Client: The target is a DUF1828 domain-containing protein from the Bacteroidota/Chlorobiota group: MKSKASWVELYRNKKGVIYQCENTHKFIVEFGGTTTFFTFQQFKDFGRVIAQINLNVMLERIERAFDVEIIYLPQNDQIYQLEVCEVYYLKDLLAGAKAFLELNSLLHELAISAFETENCSIA

The starting nanobody, numbered sequentially like the target, is: EVQLVESGGGLVQAGGSLRLSCVASGITSDLDKMAWYRQPPGNERDWVATILYDVPFYADSVKGRFTVSRDNAKNTLYLQMNSLEPEDTATYYCWDIYRDIWGQGTLVTVSS

A model of the two together, with the target as the first chain:
Amino acid sequence: MKSKASWVELYRNKKGVIYQCENTHKFIVEFGGTTTFFTFQQFKDFGRVIAQINLNVMLERIERAFDVEIIYLPQNDQIYQLEVCEVYYLKDLLAGAKAFLELNSLLHELAISAFETENCSIA
Amino acid sequence: EVQLVESGGGLVQAGGSLRLSCVASGITSDLDKMAWYRQPPGNERDWVATILYDVPFYADSVKGRFTVSRDNAKNTLYLQMNSLEPEDTATYYCWDIYRDIWGQGTLVTVSS
Repeated sequence: MKSKASWVELYRNKKGVIYQCENTHKFIVEFGGTTTFFTFQQFKDFGRVIAQINLNVMLERIERAFDVEIIYLPQNDQIYQLEVCEVYYLKDLLAGAKAFLELNSLLHELAISAFETENCSIA
Repeated sequence: EVQLVESGGGLVQAGGSLRLSCVASGITSDLDKMAWYRQPPGNERDWVATILYDVPFYADSVKGRFTVSRDNAKNTLYLQMNSLEPEDTATYYCWDIYRDIWGQGTLVTVSS
């Protein structure tokens, strides 16, 4: 089994974890027993898609015989079939990872000072 | 009850452009999750592009040359194809992912 030593954890919740590989810069999303590798642009686009799933509309469909949301990603050879609870946690997972990346981007702009102080707040 | 009808195919010289349309007819439909596939002569269907809500995705072979878009008011999906190559010759299909409905296809032929 390949070591995860090169994978930096960005965010984790009850249903999954997102890493970024230091060597390839690809994003790794482990969720619901599946693992998907994304380039940076694919990861941003995936996040935008998941953010747009309307949970209220999903709940209405469930009452009318639909019980999952299907997100088809042919380029990643992946299909996500997401129940309402899974959509909630996947939204949380992606938002958390995005927040972590935005903080890291700011710290990178200040790399010398921020690296030496190591005084990042809660986020 | 929802039907998809593609149009805009035809014969075009290499380097040329075409714009394909996919019109959903029948009742008002939610076109939030749509895709374009193509079937070259004698081959299996290949994925071309997907639009999920307002986020487009493209196969590597068409990136930078093809653009998928949607006009919500007209229930129409578009595929703008620029810098066409002979390898783009195929029957192009639109697909409603949620309803699993395919159009009948429109033939695109790119001559060298």

Consultant: All structures and binding outcomes here are a model's predictions, not measurements.

Client: What does the first trial, L52T+D54E+Y98A, do to the nanobody?

Consultant: It is predicted to impair binding. In CDR2, T52 still touches target V49 and E54 still reaches target Q52, but A98 in CDR3 gives up the packing against target F66. Lost nonpolar surface may be the cost, though no single edit can be blamed.

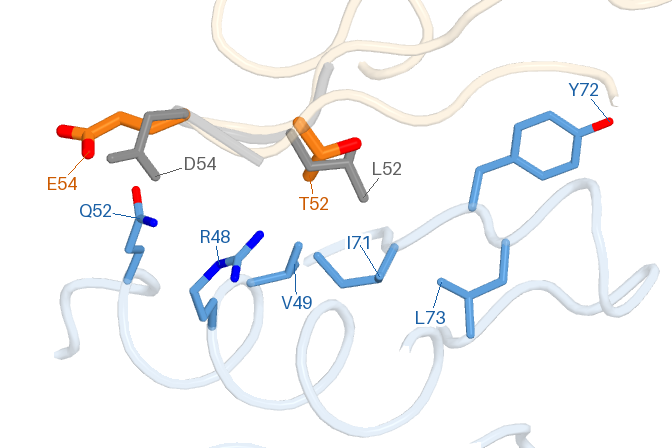
L52T and D54E, with old side chains gray, new ones orange, and target residues including V49 and Q52 blue. Throughout, dashed lines are the polar contacts of just the one model drawn; a bond that most other predictions lack is treated as absent in the text.

Client: What about D32N+Y98R+D100K?

Consultant: Predicted binding is about the same, so the starting design remains the current lead. Binder positions 32 and 100 make no lasting contact before or after. R98 leaves target F66 and sits near the target's R61, another positive charge, with no evident net penalty.

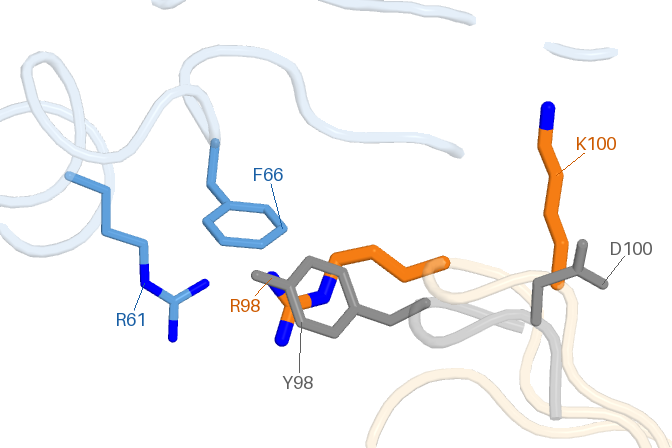
Y98R and D100K with target R61 and F66.

Client: And Y53V alone?

Consultant: It is far less likely to bind, by the model, which cannot place it reliably. The binder's Y53 lies against target V49, Q52 and I53 and hydrogen-bonds to target E69. Valine is probably too short to span that patch.

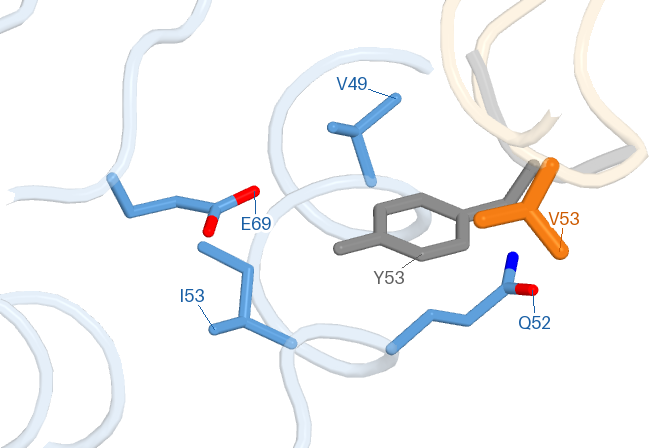
Y53V laid onto the earlier pose, with target V49, Q52, I53 and E69.

Client: How does Y53L+D54G+Y58F fare?

Consultant: It is predicted to bind much worse. L53 keeps the tyrosine's packing but cannot hydrogen-bond to target E69, G54 loses the bond to target Q52, and F58 loses a faint touch on target Q75. These polar losses may add up, and glycine may loosen the loop.

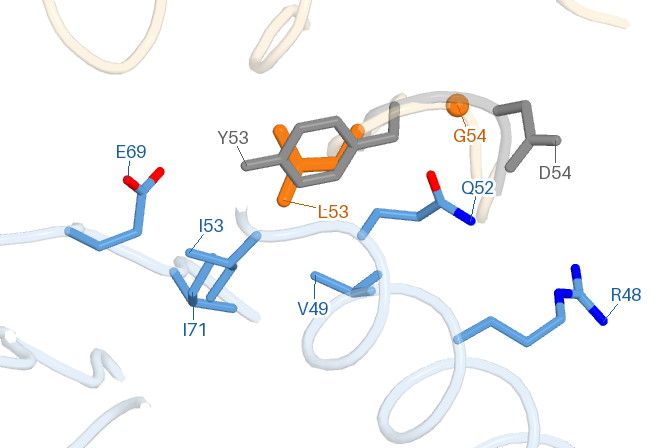
Y53L and D54G with target V49, Q52, I53 and E69.

Client: What happens with F57P?

Consultant: This edit is predicted to impair binding severely, leaving no dependable pose. The binder's F57 ring covers target D45, V49 and L73. Proline removes that cover and could also distort the CDR2 backbone.

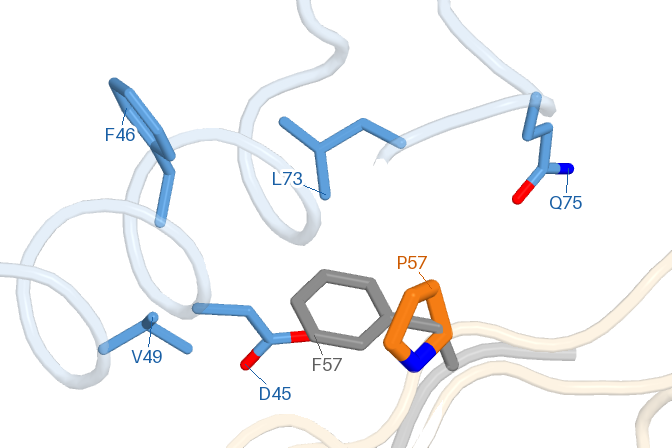
F57P with target D45, F46, V49 and L73.

Client: And V55T?

Consultant: It is far inferior by the score. The binder's V55 rests on the target helix at D45, R48 and V49, and threonine loses the R48 contact. The two side chains have similar shapes, so the site seems to prefer a methyl to a hydroxyl.

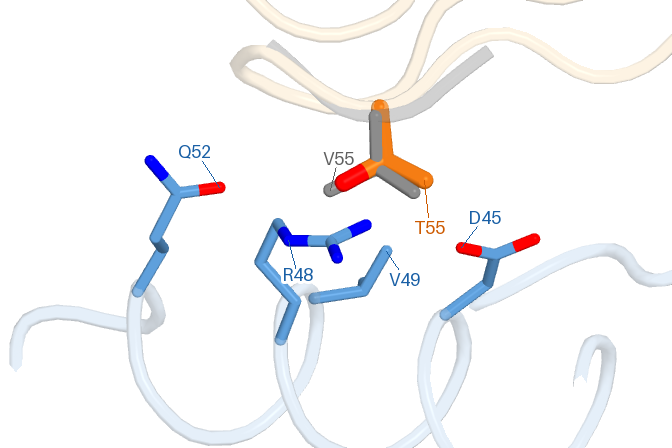
V55T with target D45, R48 and V49.

Client: What does Y53W do?

Consultant: It is predicted to bind worse. Tryptophan keeps the packing on target V49, Q52 and I53 and spreads onto E69 and I71, but no longer hydrogen-bonds to target E69. Touching more residues need not mean fitting better.

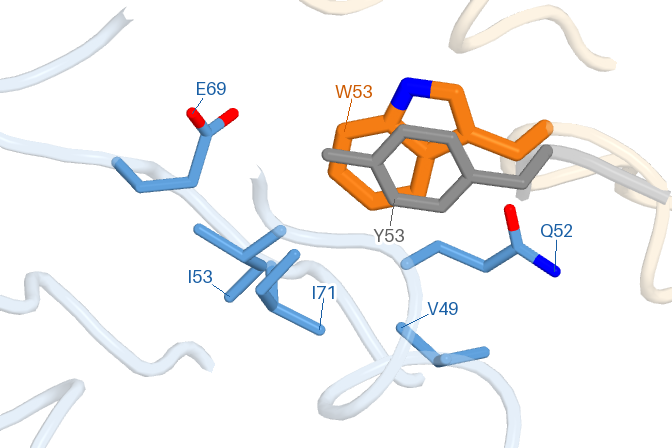
Y53W with target V49, Q52, I53, E69 and I71.

Client: How about L52Y?

Consultant: It is predicted to improve binding and becomes the current lead. Leucine touches only target V49, whereas tyrosine also reaches the target strand, packing against I71 and hydrogen-bonding to the Y72 backbone. That apparently outweighs losing binder Y37's bond to target Y72 and binder F57's contact with target L73.

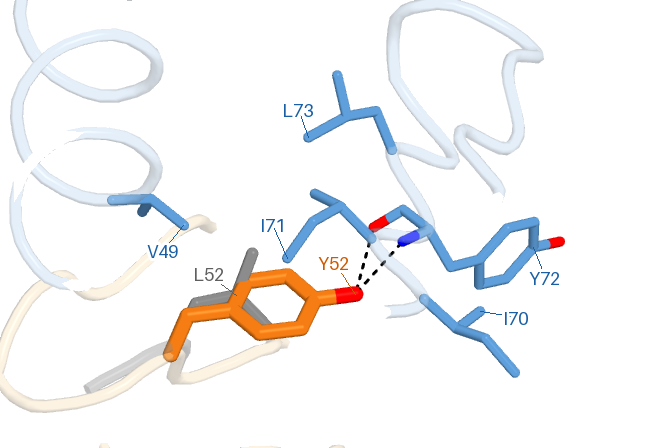
L52Y with target V49, I71 and Y72.

Client: From there, what does Y52F give?

Consultant: It is inferior to the current lead by the score. The ring lies against target V49, I71 and Y72, and the binder's Y37 and F57 regain their contacts, but the backbone hydrogen bond is gone. This suggests that the hydroxyl itself matters.

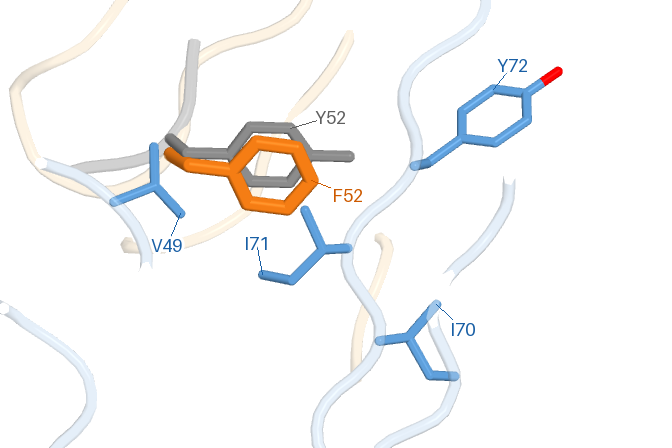
Y52F with target V49, I71 and Y72.

Client: And V55A?

Consultant: By the model, it is much less likely to bind, and its placement is uncertain. Alanine presumably cannot fill valine's space against target D45, R48 and V49. Taken with V55T, this points to a need for both bulk and nonpolar character.

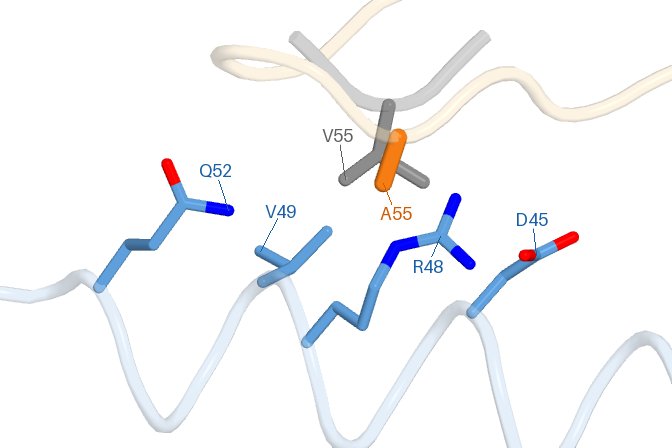
V55A with target D45, R48 and V49.

Client: What comes of D32N+Y52A+Y98R?

Consultant: The combination is predicted to bind worse. A52 retains target V49 but loses target I71 and the bond to the Y72 backbone. N32 makes no stable contact, and R98 again neighbors target R61. Losing the binder's Y52 is the likeliest cause, though this trial does not isolate it.

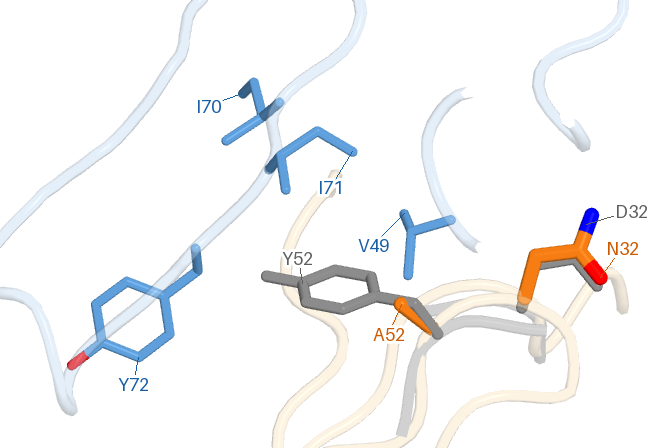
Y52A and D32N with target V49, I71 and Y72.

Client: And Y52D+Y53T+Y58H?

Consultant: It is far inferior by the score, with no trustworthy pose. Both rings that cover target V49, Q52, I53 and I71 disappear, and aspartate would put a charge beside nonpolar side chains. The part played by H58 cannot be separated out.

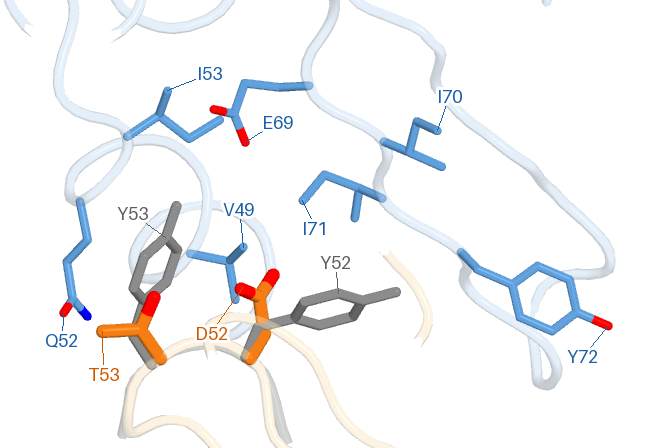
Y52D and Y53T laid onto the earlier pose, with target V49, Q52, I53 and I71.

Client: What does P56L do?

Consultant: It is predicted to bind better, so L56 joins Y52 in the current lead. Proline only grazes target D45 and leucine has no persistent partner, so the contacts do not explain the gain.

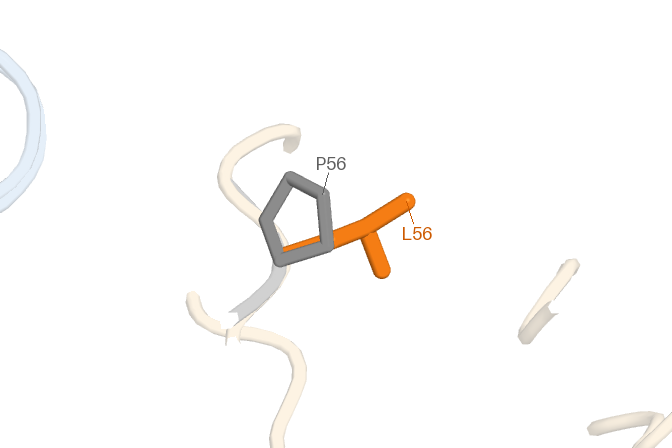
P56L, with no target residue close enough to draw.

Client: How does I97N+Y98K+D100Q fare?

Consultant: It is superior by the score, and all three edits carry forward. N97 turns a marginal contact with target I70 into a hydrogen bond to its backbone, and Q100 brushes the same residue. K98 trades a hydrogen bond and packing with target R61 for a nearby like charge. The new backbone bond may compensate, but the edits are not tested separately.

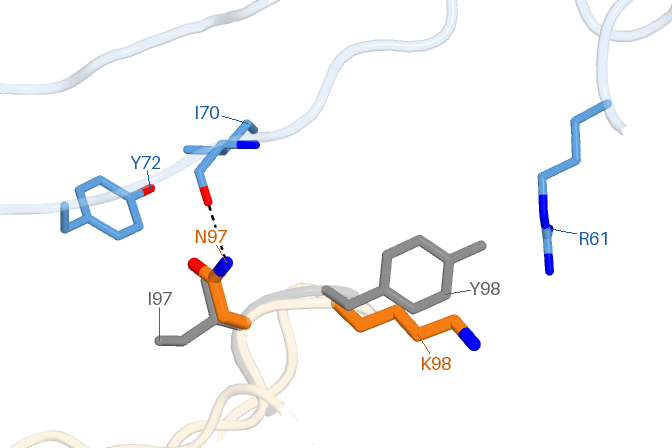
Y98K and I97N with target R61, I70 and Y72.

Client: What about L56F+Y58F+N97D?

Consultant: It is predicted to bind far worse, and in a different pose. F58 loses a backbone hydrogen bond with target Q75, D97 leaves target I70 for F66, and F56 finds no steady partner. Aspartate lacks asparagine's side-chain donor, which may contribute, but the shifted pose obscures the cause.

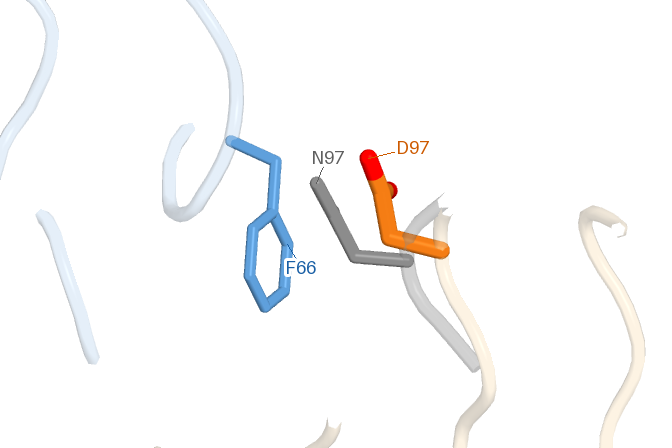
N97D with target F66, the old binder laid onto the new pose.

Client: And Y52K?

Consultant: The model makes it far less likely to bind and settles on no clear pose. A flexible, charged lysine is probably a poor substitute for a ring lying on target V49 and I71.

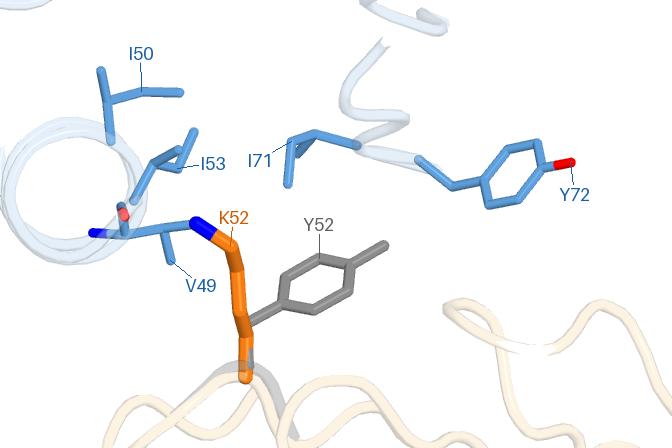
Y52K laid onto the earlier pose, with target V49, I71 and Y72.

Client: What does Y52L do in the current lead?

Consultant: Restoring leucine is predicted to impair binding greatly. It keeps only target V49, losing target I71 and the Y72 backbone bond. The binder's Y53 regains contacts with target I53 and E69, which apparently cannot make up the difference.

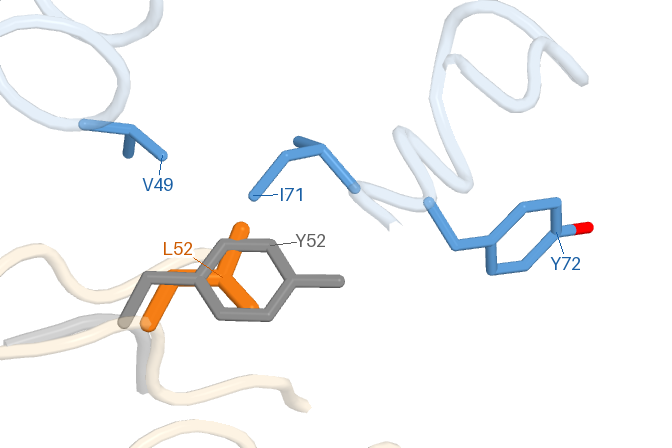
Y52L with target V49, I71 and Y72.

Client: How about K33F+N97I+K98R?

Consultant: It is more likely to bind, by the model, and becomes the current lead. In CDR1, F33 replaces a salt bridge to target E69 with packing on target E69 and I71. R98 now supplies a bridge to E69, while lying against target R61 despite their like charges. I97 swaps its hydrogen bond for packing on target I70 and Y72. Together, the edits may help by burying more of the strand while keeping its charge paired.

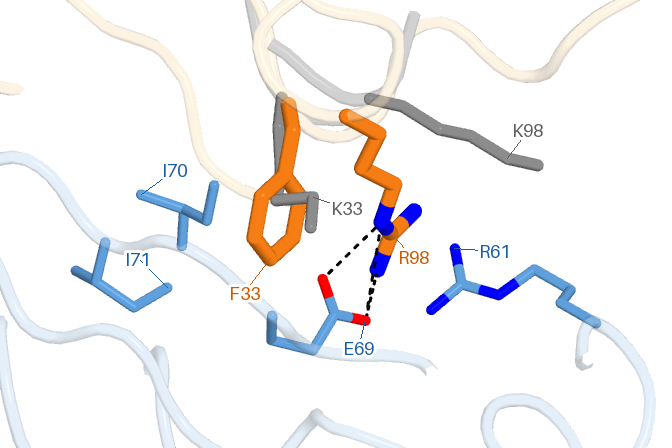
K33F and K98R with target R61, E69, I70 and I71.

Client: And Y52K on this background?

Consultant: It is again predicted to bind much worse, with no reliable placement. The new strand contacts do not seem to replace tyrosine's packing on target V49 and I71 or its bond to the target's Y72 backbone.

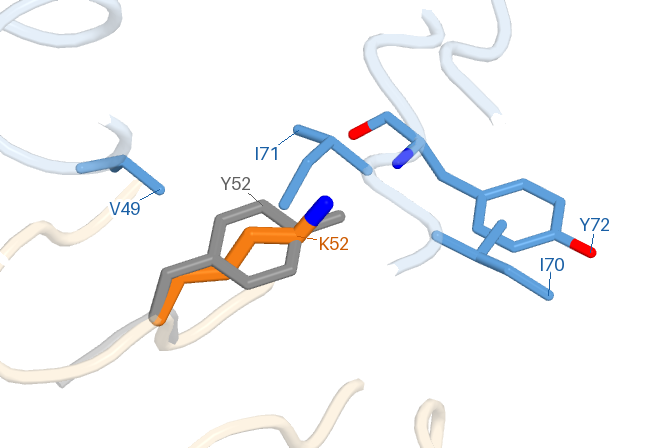
Y52K laid onto the earlier pose, with target V49, I70, I71 and Y72.

Client: Which design is best overall?

Consultant: The one carrying K33F+L52Y+P56L+Y98R+D100Q, with position 97 back at isoleucine. It is predicted to bind far better than the start, with a confidently modelled interface: EVQLVESGGGLVQAGGSLRLSCVASGITSDLDFMAWYRQPPGNERDWVATIYYDVLFYADSVKGRFTVSRDNAKNTLYLQMNSLEPEDTATYYCWDIRRQIWGQGTLVTVSS

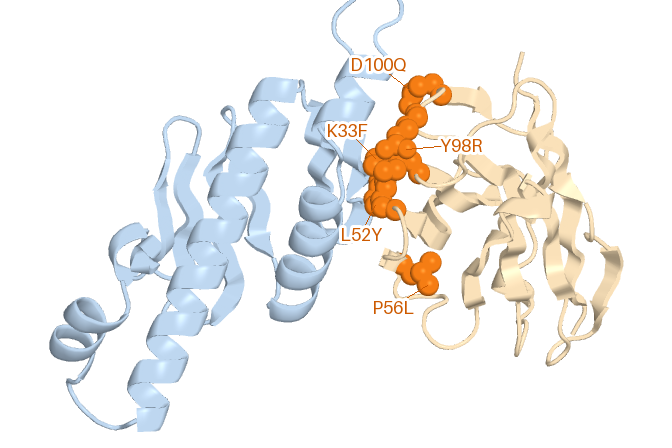
The final complex, with the target pale blue, the binder pale orange, and side chains that differ from the start as orange spheres.

Client: What does this target want from a binder?

Consultant: The predictions favor a CDR2 that covers the target helix around V49 and reaches the neighboring strand. On the binder, that means tyrosine at 52 for its ring and hydroxyl, tyrosine at 53, nonpolar valine at 55 and phenylalanine at 57, with leucine preferred to proline at 56. Around this core, binder D54 hydrogen-bonds to target Q52, and binder Y58 and D60 to target Q75.

Along the target strand from E69 to Y72, they favor the binder's nonpolar F33 and I97 with positive R98 as a set, alongside W95. They disfavor small or charged residues at binder position 52, valine or tryptophan at 53, a smaller or more polar residue at 55, and proline at 57.